# Mutating a minibinder against a DUF2299 protein

The target was a DUF2299 domain-containing protein from Sulfolobaceae.

Target sequence: MFDKSVDKQIEDWLRELGLVASRPPQAKEFFHVVATPPQGGPTISVVRVNDSSKFYIIAMGIGIHPTHVSALMALNREERIKFIIDLQLEALRYGVDFVALPPNQEIPNVIQVSKPIFIDGLTANEFINTLLNVRNAGVSIMLKFTQRFGPYEPQQQTSLKYT

Starting minibinder: GLFGFSKDGWIYRSDKIAAAAIILIALQAEDDGNDEEAVELVKELVKEIFEELGLDPSNPDEFFEELKESVSDVAKDIKEALRKRRRR

Computed backbone of the complex, before any changes:
């Protein structure tokens, strides 16, 4: 009940970072805010599961594009294991947790990176630094896919203008 | 983009899967992971995710236990951190 002021502080900090915050349909049961960069890009979830909870989880779910899933399937098992370990090492470099989903599959559909934030002593600096570490780990993992397998986006018609 | 950072719907599916996993981590860390109403909500989210991914939803209890086990180390770390903070 009274921890809801921290929920609002989280939303305020997300807005101050220039992120667009929204609530997915399941958010009526839990505090769950999805923060999206205004020009698109990776989104971040912040979740607290009940009024008595003393922590939030900041997480990014990385949906693996079907093109990259197929590329993972085409690797032999040794190369696939090495690639997944390399992704886990990225999470370790940023000090965030790594979960591959669905569980017990060699080829994941989603990689989640996450880190808890404890309400005890929470500051704007702690929130922002944790959010950046989670975001940077997720972006690094996406770049690892692009580095290994190339871009997954359809190539658009060439612009007549340089950017 | 239409569905977040990947443009082609990746993020809406990752939102549900991430939410289910995050909720399970939090429930386990609180030692409140056996609240039957909360557990049933998570199982329903998992079932919806199965249907969207084209996986077999016939054994949500087995999948729920596998998911719970897959995040258990993260939950244990949070639980230990919470225990230390209560002893201030």
């Amino acid at each position: 009940m009274f921890d809801k002021s921290v929920d609002k502080q989280i939303e305020d900090w997300l807005r101050e970072l220039g992120l667009v915050a929204s609530r997915p349909p399941q958010a009526k049961e839990f505090f769950h805010v999805v923060a999206t960069p205004p020009q698109g890009g990776p989104t971040i979830s912040v979740v607290r599961v009940n009024d008595s909870s003393k922590f939030y989880i900041i997480a990014m779910g990385i949906g693996i594009h079907p093109t990259h899933v197929s590329a993972l399937m085409a690797l032999n098992r040794e190369e696939r294991i090495k690639f997944i370990i390399d992704l886990q090492l990225e999470a370790l470099r940023y000090g965030v947790d790594f979960v591959a989903l669905p569980p017990n599959q060699e080829i994941p559909n989603v990689i989640q990176v996450s880190k808890p934030i404890f309400i005890d002593g929470l500051t704007a600096n702690e929130f922002i630094n944790t959010l950046l570490n989670v975001r940077n780990a997720g972006v690094s993992i996406m770049l690892k896919f692009t580095q290994r397998f190339g871009p997954y986006e359809p190539q658009q018609q060439t612009s007549l203008k340089y950017t | 983009g239409l569905f977040g950072f990947s443009k082609d719907g990746w993020i809406y599916r990752s939102d549900k899967i991430a939410a289910a996993a995050i909720i399970l981590i939090a429930l386990q860390a609180e030692d409140d992971g056996n609240d039957e109403e909360a557990v049933e909500l998570v199982k329903e989210l998992v079932k919806e995710i199965f249907e969207e991914l084209g996986l077999d939803p016939s054994n949500p209890d087995e999948f729920f236990e596998e998911l719970k086990e897959s995040v258990s180390d993260v939950a244990k770390d949070i639980k230990e951190a919470l225990r230390k903070r209560r002893r201030r």

All structures and binding effects here are model predictions, and experiments might show otherwise.

## Variant 1

The first variant combined F5->H/E66->D/L67->Y. Binder F5, in the opening loop, lay against target I62 and M142. In helix 3, E66 touched target P103, and L67 grazed L101 and P103.

With these mutations, the binder was predicted to bind far less strongly. No reliable pose emerged. A polar histidine may have suited the nonpolar patch poorly, but any of the mutations could have been responsible.

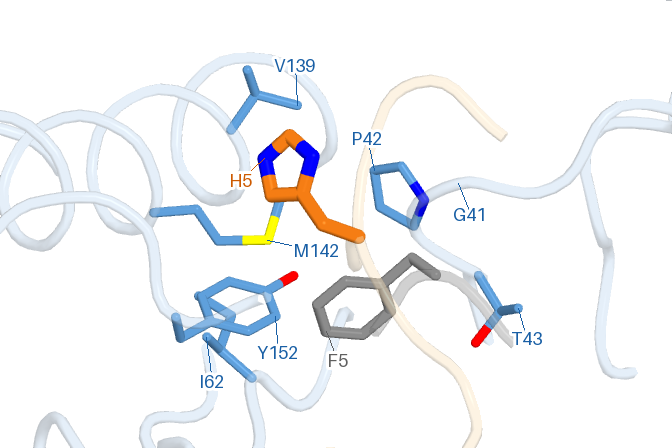
F5->H overlaid on the earlier pose near target I62 and M142, with the old side chain gray, the new one orange and target residues blue. Here and below, any dashes link polar atoms that lie close in one sampled model; some don't hold up in repeat predictions, and the text doesn't count them.

## Variant 2

Consider E30->D, in the binder loop after helix 1. The glutamate hydrogen-bonded to target S53 and rested against S53 and F55.

This mutation improved predicted binding and set a new baseline. In a shifted pose, D30 hydrogen-bonded to target N50 and still touched S53. The shorter side chain probably placed its carboxylate better against this polar loop, although binder F5 lost target M142 and binder I23 lost target V49.

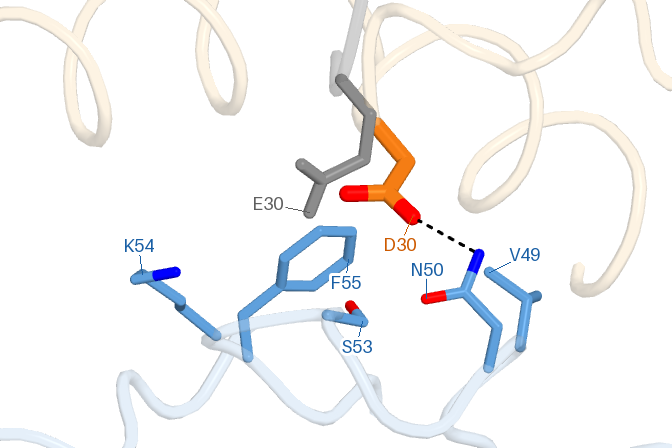
E30->D beside target N50, S53 and F55.

## Variant 3

In L2->N/D35->N/L41->V, binder loop residues L2 and D35 had no lasting target contact, while L41 in helix 2 lay against target Q26 and F30.

Predicted affinity rose, and this variant became the baseline. N35 touched target V49 and hydrogen-bonded to its backbone, V41 kept the leucine's partners, and N2 stayed free. As the pose moved, binder D30 added a hydrogen bond to target S53, and binder A38 reached target F30. An amide can donate a hydrogen bond where a carboxylate cannot, which may have helped, but N35 was not tested alone.

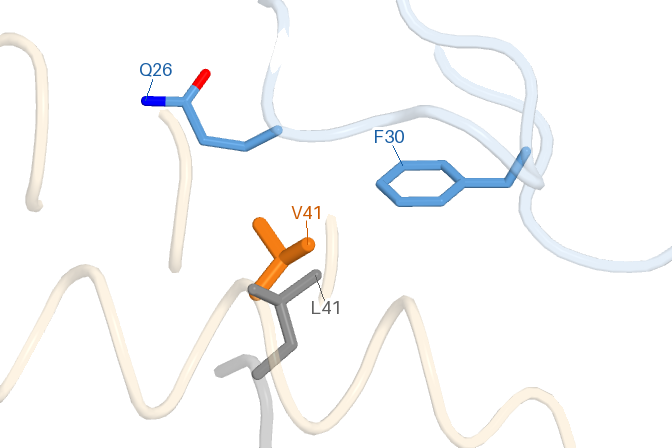
L41->V against target Q26 and F30.

## Variant 4

Next came I25->F/E37->D/E66->R/L82->E. Binder I25 in helix 1 touched target I57. E37 in helix 2 lay along target K28, E29 and F30, hydrogen-bonding to the K28 and E29 backbone. In helix 3, E66 brushed target P103 and N104, and L82 met F55 and F118.

In terms of predicted binding, this was a large step backward, leaving no dependable pose. A charge against the phenylalanines and extra bulk against I57 were both plausible causes.

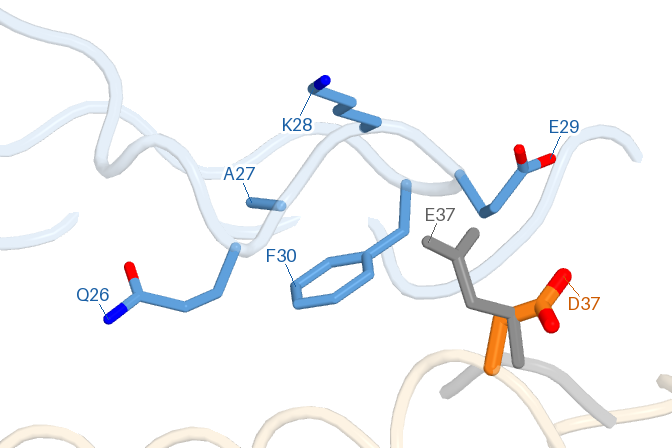
E37->D near target K28, E29 and F30.

## Variant 5

This variant carried G4->L/I11->W/I22->V/F63->K. Binder loop residue G4 had no stable partner. In helix 1, I11 grazed target N109, and I22 sat on V47, I57 and A59. F63 in helix 3 covered target P102 and P103.

So mutated, the binder was expected to bind about as strongly, and the baseline stood. V22 kept the same partners, W11 skimmed target I64, and L4 and K63 held none. The proline contact may have been dispensable, or offset by a new hydrogen bond from binder N35 to the target E29 backbone.

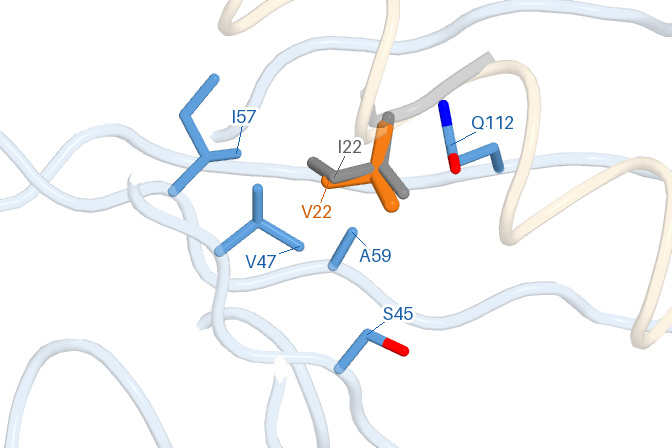
I22->V over target V47, I57 and A59.

## Variant 6

Consider I11->T/A26->V/F63->W. In binder helix 1, I11 barely reached target N109 and A26 touched V49, while F63 in helix 3 rested on target P102 and P103.

The combination greatly worsened predicted binding. T11 met target P42, but V26 had no lasting contact and W63 only brushed P103. Binder I17, I25 and L27 lost target P102, I57 and V49, respectively. The larger side chains may have pushed the binder out of its seat.

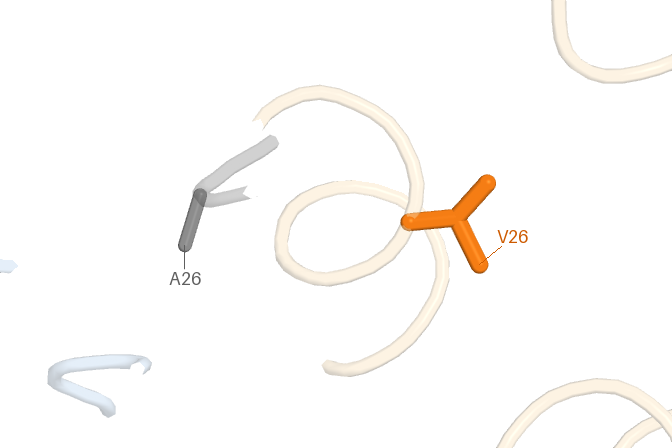
A26->V, with the old binder overlaid on the new pose and no target residue near enough to draw.

## Variant 7

The mutations were A18->Y/D30->S/G33->I/V41->T. Binder A18 in helix 1 made a backbone hydrogen bond to target Q112. In the following loop, D30 hydrogen-bonded to target N50 and S53, and G33 grazed N50. V41 in helix 2 touched target Q26 and F30.

Predicted affinity fell below the baseline. Y18 spread across target S45, A59, M60, G61 and Q112, with hydrogen bonds to the A59 and M60 backbone. However, S30 kept only S53, I33 had no steady partner, and the more polar T41 lost F30. These losses perhaps outweighed the tyrosine's contacts.

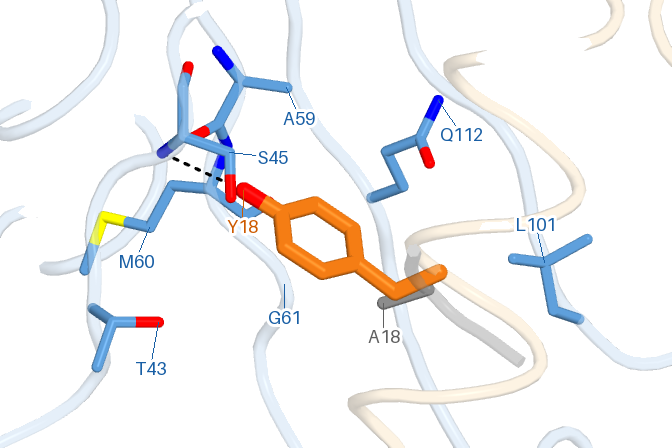
A18->Y among target S45, A59, M60, G61 and Q112.

## Variant 8

In N2->R/A21->I/V71->M, binder loop residue N2 had been free, A21 in helix 1 touched target L101, and V71 in helix 3 touched V99.

For predicted binding, this was a step backward. R2 stayed free, I21 added target Q112, and M71 kept V99. The pose moved, bringing some new contacts but taking binder I17 off target L101 and P102, and binder L27 off target V49. Extra bulk against the target's strands may have displaced helix 1.

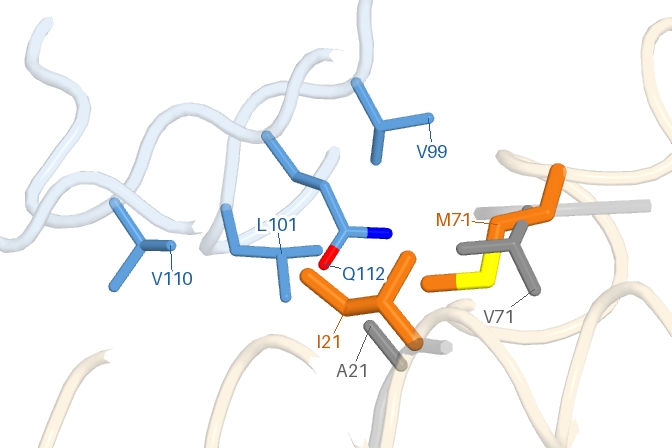
A21->I/V71->M near target V99, L101 and Q112.

## Variant 9

A18->M changed only the helix 1 alanine whose backbone hydrogen-bonded to target Q112.

The binder was predicted to bind about as strongly, so the mutation was not kept. M18 lay against target M60, G61 and Q112 without that hydrogen bond, and binder W10 gained target I64, H65 and P66. The site evidently had room for a longer side chain, but more contact brought no clear benefit.

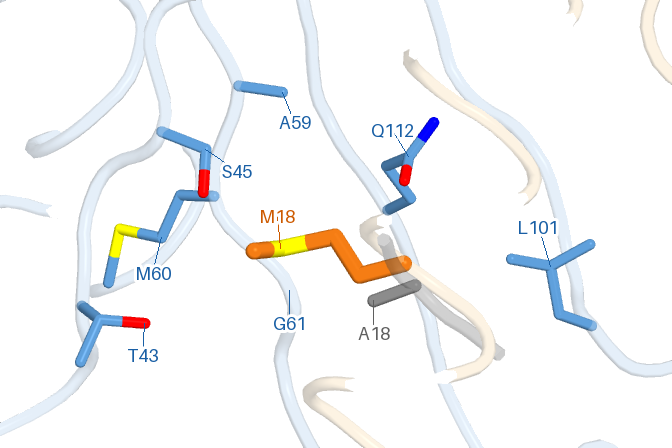
A18->M beside target M60, G61 and Q112.

## Variant 10

Consider I25->L/E37->K/L82->I. Binder I25 in helix 1 met target I57, and L82 in helix 3 met F55 and F118. E37 in helix 2 hydrogen-bonded to the target K28 and E29 backbone, despite the like charge of E29.

These mutations weakened predicted binding, and the baseline remained. L25 and I82 kept their partners, while K37 touched only target E29. Losing the backbone hydrogen bonds may have cost more than the charge reversal offered, though binder I17 also slipped off target P102.

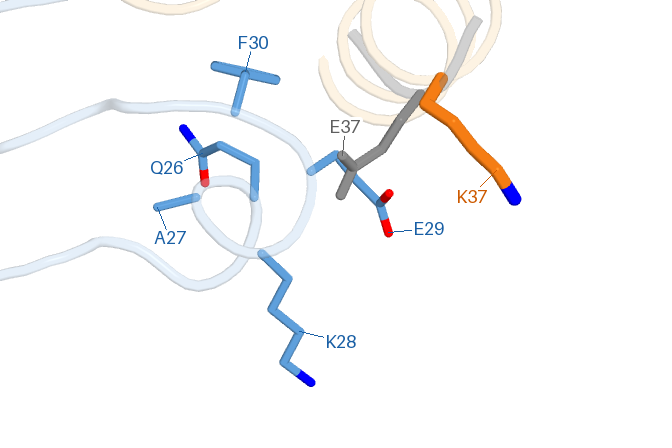
E37->K near target K28, E29 and F30.

## Variant 11

L27->F/D30->E/A38->E followed. Binder L27 in helix 1 touched target V49, loop residue D30 hydrogen-bonded to N50 and S53, and A38 in helix 2 lay against target F30.

Predicted affinity dropped sharply. F27 kept V49, but binder E30 held only S53, and E38 left target F30, merely skimming N50. Binder D32 and N35 lost their hydrogen bonds to target S52 and V49. Longer side chains probably disturbed this polar network, consistent with the preference for aspartate in variant 2.

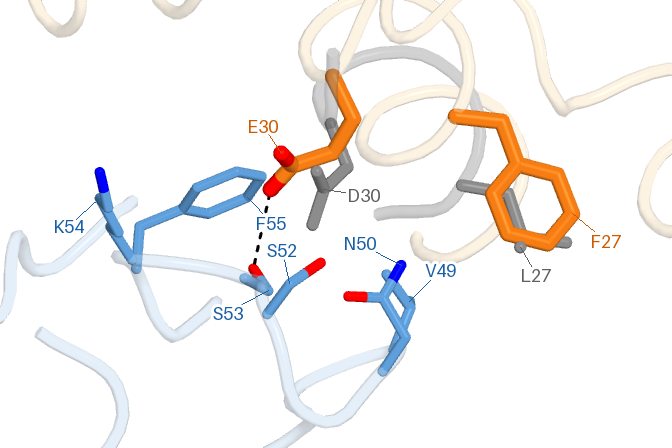
L27->F/D30->E near target V49, N50 and S53.

## Variant 12

In A29->M/D30->Q/R87->E, binder A29 at the end of helix 1 had touched target F55, and the adjacent D30 had hydrogen-bonded to N50 and S53. R87 in helix 3 had no regular partner.

In modelled binding, this was a major setback, with no trustworthy pose. Methionine may have crowded F55, or the longer, neutral glutamine may have been a poor substitute for aspartate.

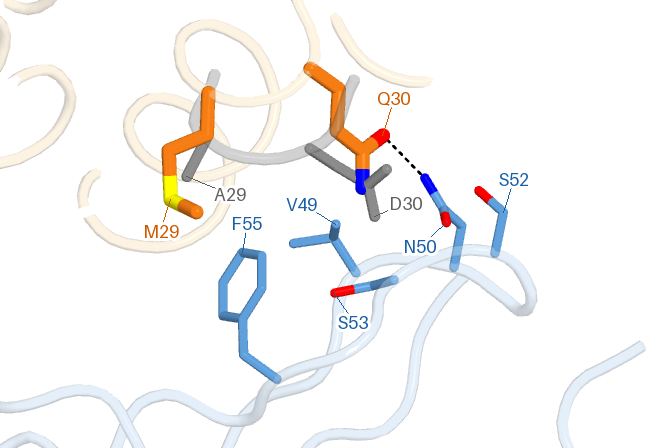
A29->M/D30->Q near target N50, S53 and F55.

## Variant 13

This variant combined N2->Q/S14->D/I17->L/L67->R. Binder loop residue N2 was free. In helix 1, S14 brushed target G63 and V110, and I17 sat on L101, P102 and V110. L67 in helix 3 grazed target L101 and P103.

With these mutations, the binder was expected to bind far more weakly, and no convincing pose was found. D14 and R67 each introduced charge beside nonpolar target surface, a possible but unisolated cause.

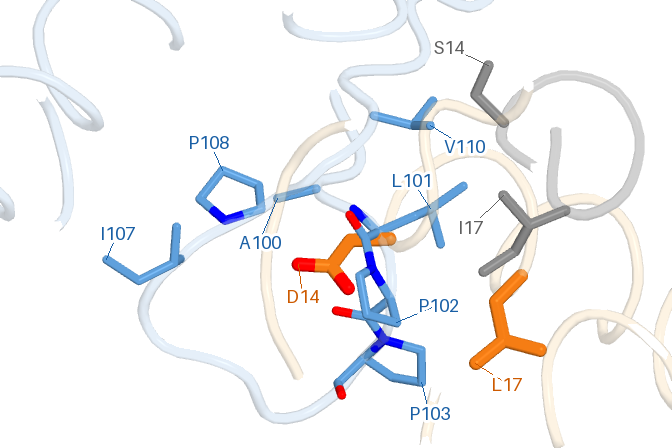
S14->D/I17->L overlaid on the earlier pose near target L101, P102 and V110.

## Variant 14

Consider N2->Y/D15->Q/D32->E. Binder N2 in the opening loop and D15 in helix 1 had no consistent contacts, while loop residue D32 hydrogen-bonded to target S52.

The combination improved predicted binding and became the baseline. Y2 and Q15 stayed free and E32 only grazed S52, so their own contacts did not explain the gain. The shifted pose did bring binder W10 onto target G63, I64 and H65, although similar packing had brought no gain in variant 9.

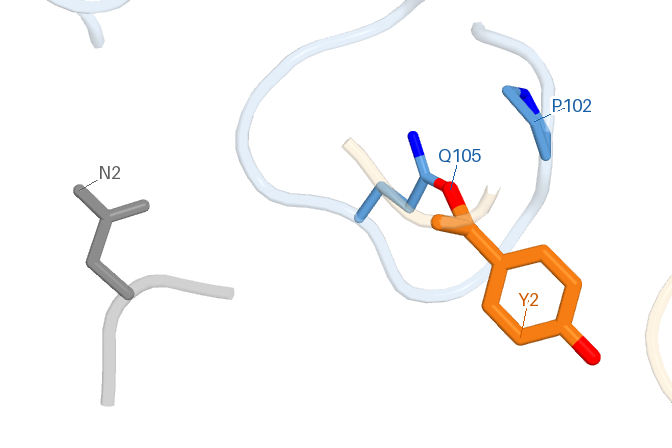
N2->Y near target P102 and Q105, with the old binder overlaid on the new pose.

## Variant 15

The mutations were A18->S/A19->E/A81->E. In binder helix 1, the A18 backbone hydrogen-bonded to target Q112, and A19 brushed H32. A81 in helix 3 touched target F118.

Predicted affinity held about level, and the baseline stayed. S18 added a side-chain hydrogen bond to Q112, E19 hydrogen-bonded to target H32 and S45, and E81 kept F118. The new bonds may only have repaid the cost of taking polar groups out of water.

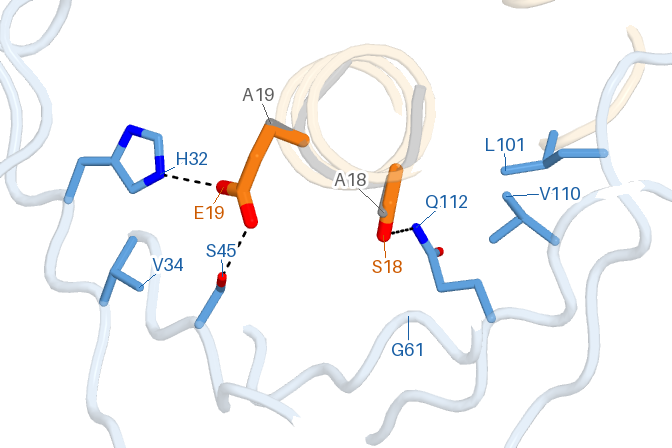
A18->S/A19->E near target H32, S45 and Q112.

## Variant 16

Next was A19->I/I22->E/E32->I. In binder helix 1, A19 grazed target H32, and I22 covered S45, V47, I57 and A59. Loop residue E32 skimmed target S52.

For predicted binding, this was a large loss. E22 retained only A59, I19 lightly touched target H32, V34 and S45, and I32 met target V49. A carboxylate on this hydrophobic patch was the likeliest cause, since valine had been tolerated there in variant 5.

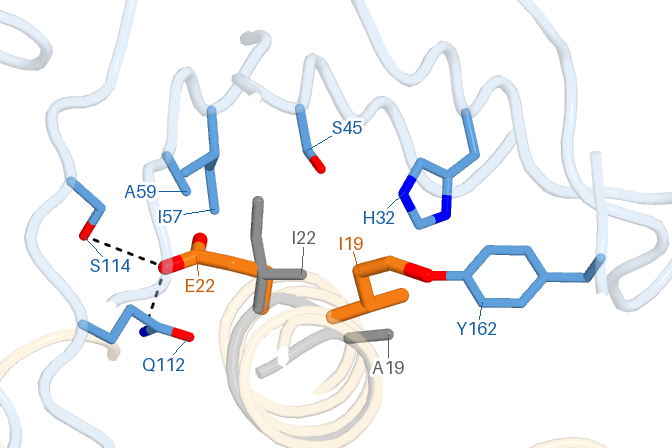
A19->I/I22->E near target H32, S45, I57 and A59.

## Variant 17

In I17->L/A18->S/V74->I/A81->E, binder helix 1 residues I17 and A18 had met target L101 and P102, and Q112, respectively. In helix 3, V74 touched target D97 and A81 touched F118.

So mutated, the binder was predicted to bind more strongly and became the baseline. L17 added target V110, S18 hydrogen-bonded to Q112, and I74 and E81 kept their partners. Binder I22 also reached Q112. Because S18 and E81 had appeared in the neutral variant 15, better packing by L17 or I74 was a plausible explanation, though neither was isolated.

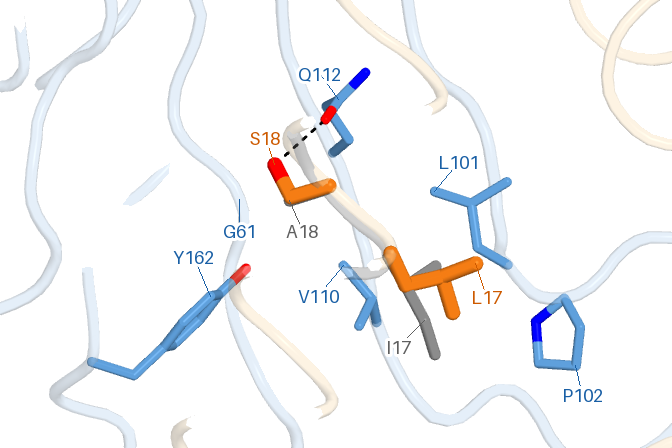
I17->L/A18->S near target L101, P102, V110 and Q112.

## The final design

Variant 17 was the best overall, accumulating the mutations of variants 2, 3, 14 and 17. Its predicted binding was far better than the starting design's, and its interface was modelled with confidence.

Final sequence: GYFGFSKDGWIYRSQKLSAAAIILIALQADDEGNNEEAVEVVKELVKEIFEELGLDPSNPDEFFEELKESVSDIAKDIKEELRKRRRR

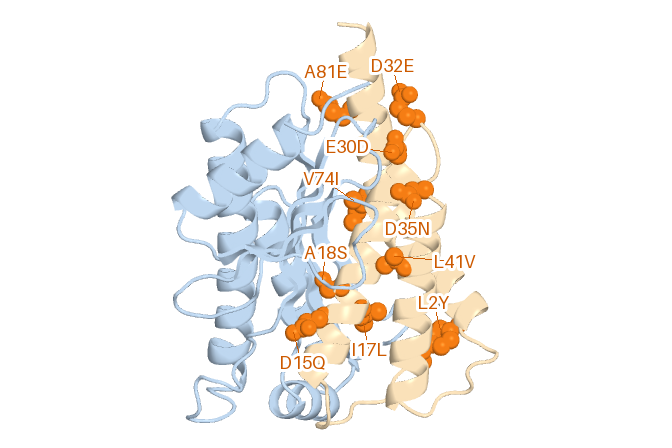
The final complex, with the target pale blue, the binder pale orange and side chains that differ from the start as orange spheres.

## What the predictions favored

The predictions favored hydrophobic binder side chains along the target's strands: L17 and a small A21 on L101, I22 on V47, I57 and A59, I25 on I57, and I78 and L82 on F55 and F118. Around them, binder W10 covered target G63 to P66, while A38 and V41 met target F30.

At the polar edge, they favored a short aspartate at binder position 30, hydrogen-bonding to target N50 and S53, the only gain traced to a single mutation. Binder N35, bonded to the target V49 backbone, and S18, bonded to target Q112, also belonged to improved variants.

They disfavored variants that put charge at binder positions 22, 38 or 82, enlarged the alanines at 21, 26 or 29, or replaced D30 or E37. These warnings came from combined mutations and remain tentative. Added contacts alone, as at position 18, did not ensure stronger predicted binding.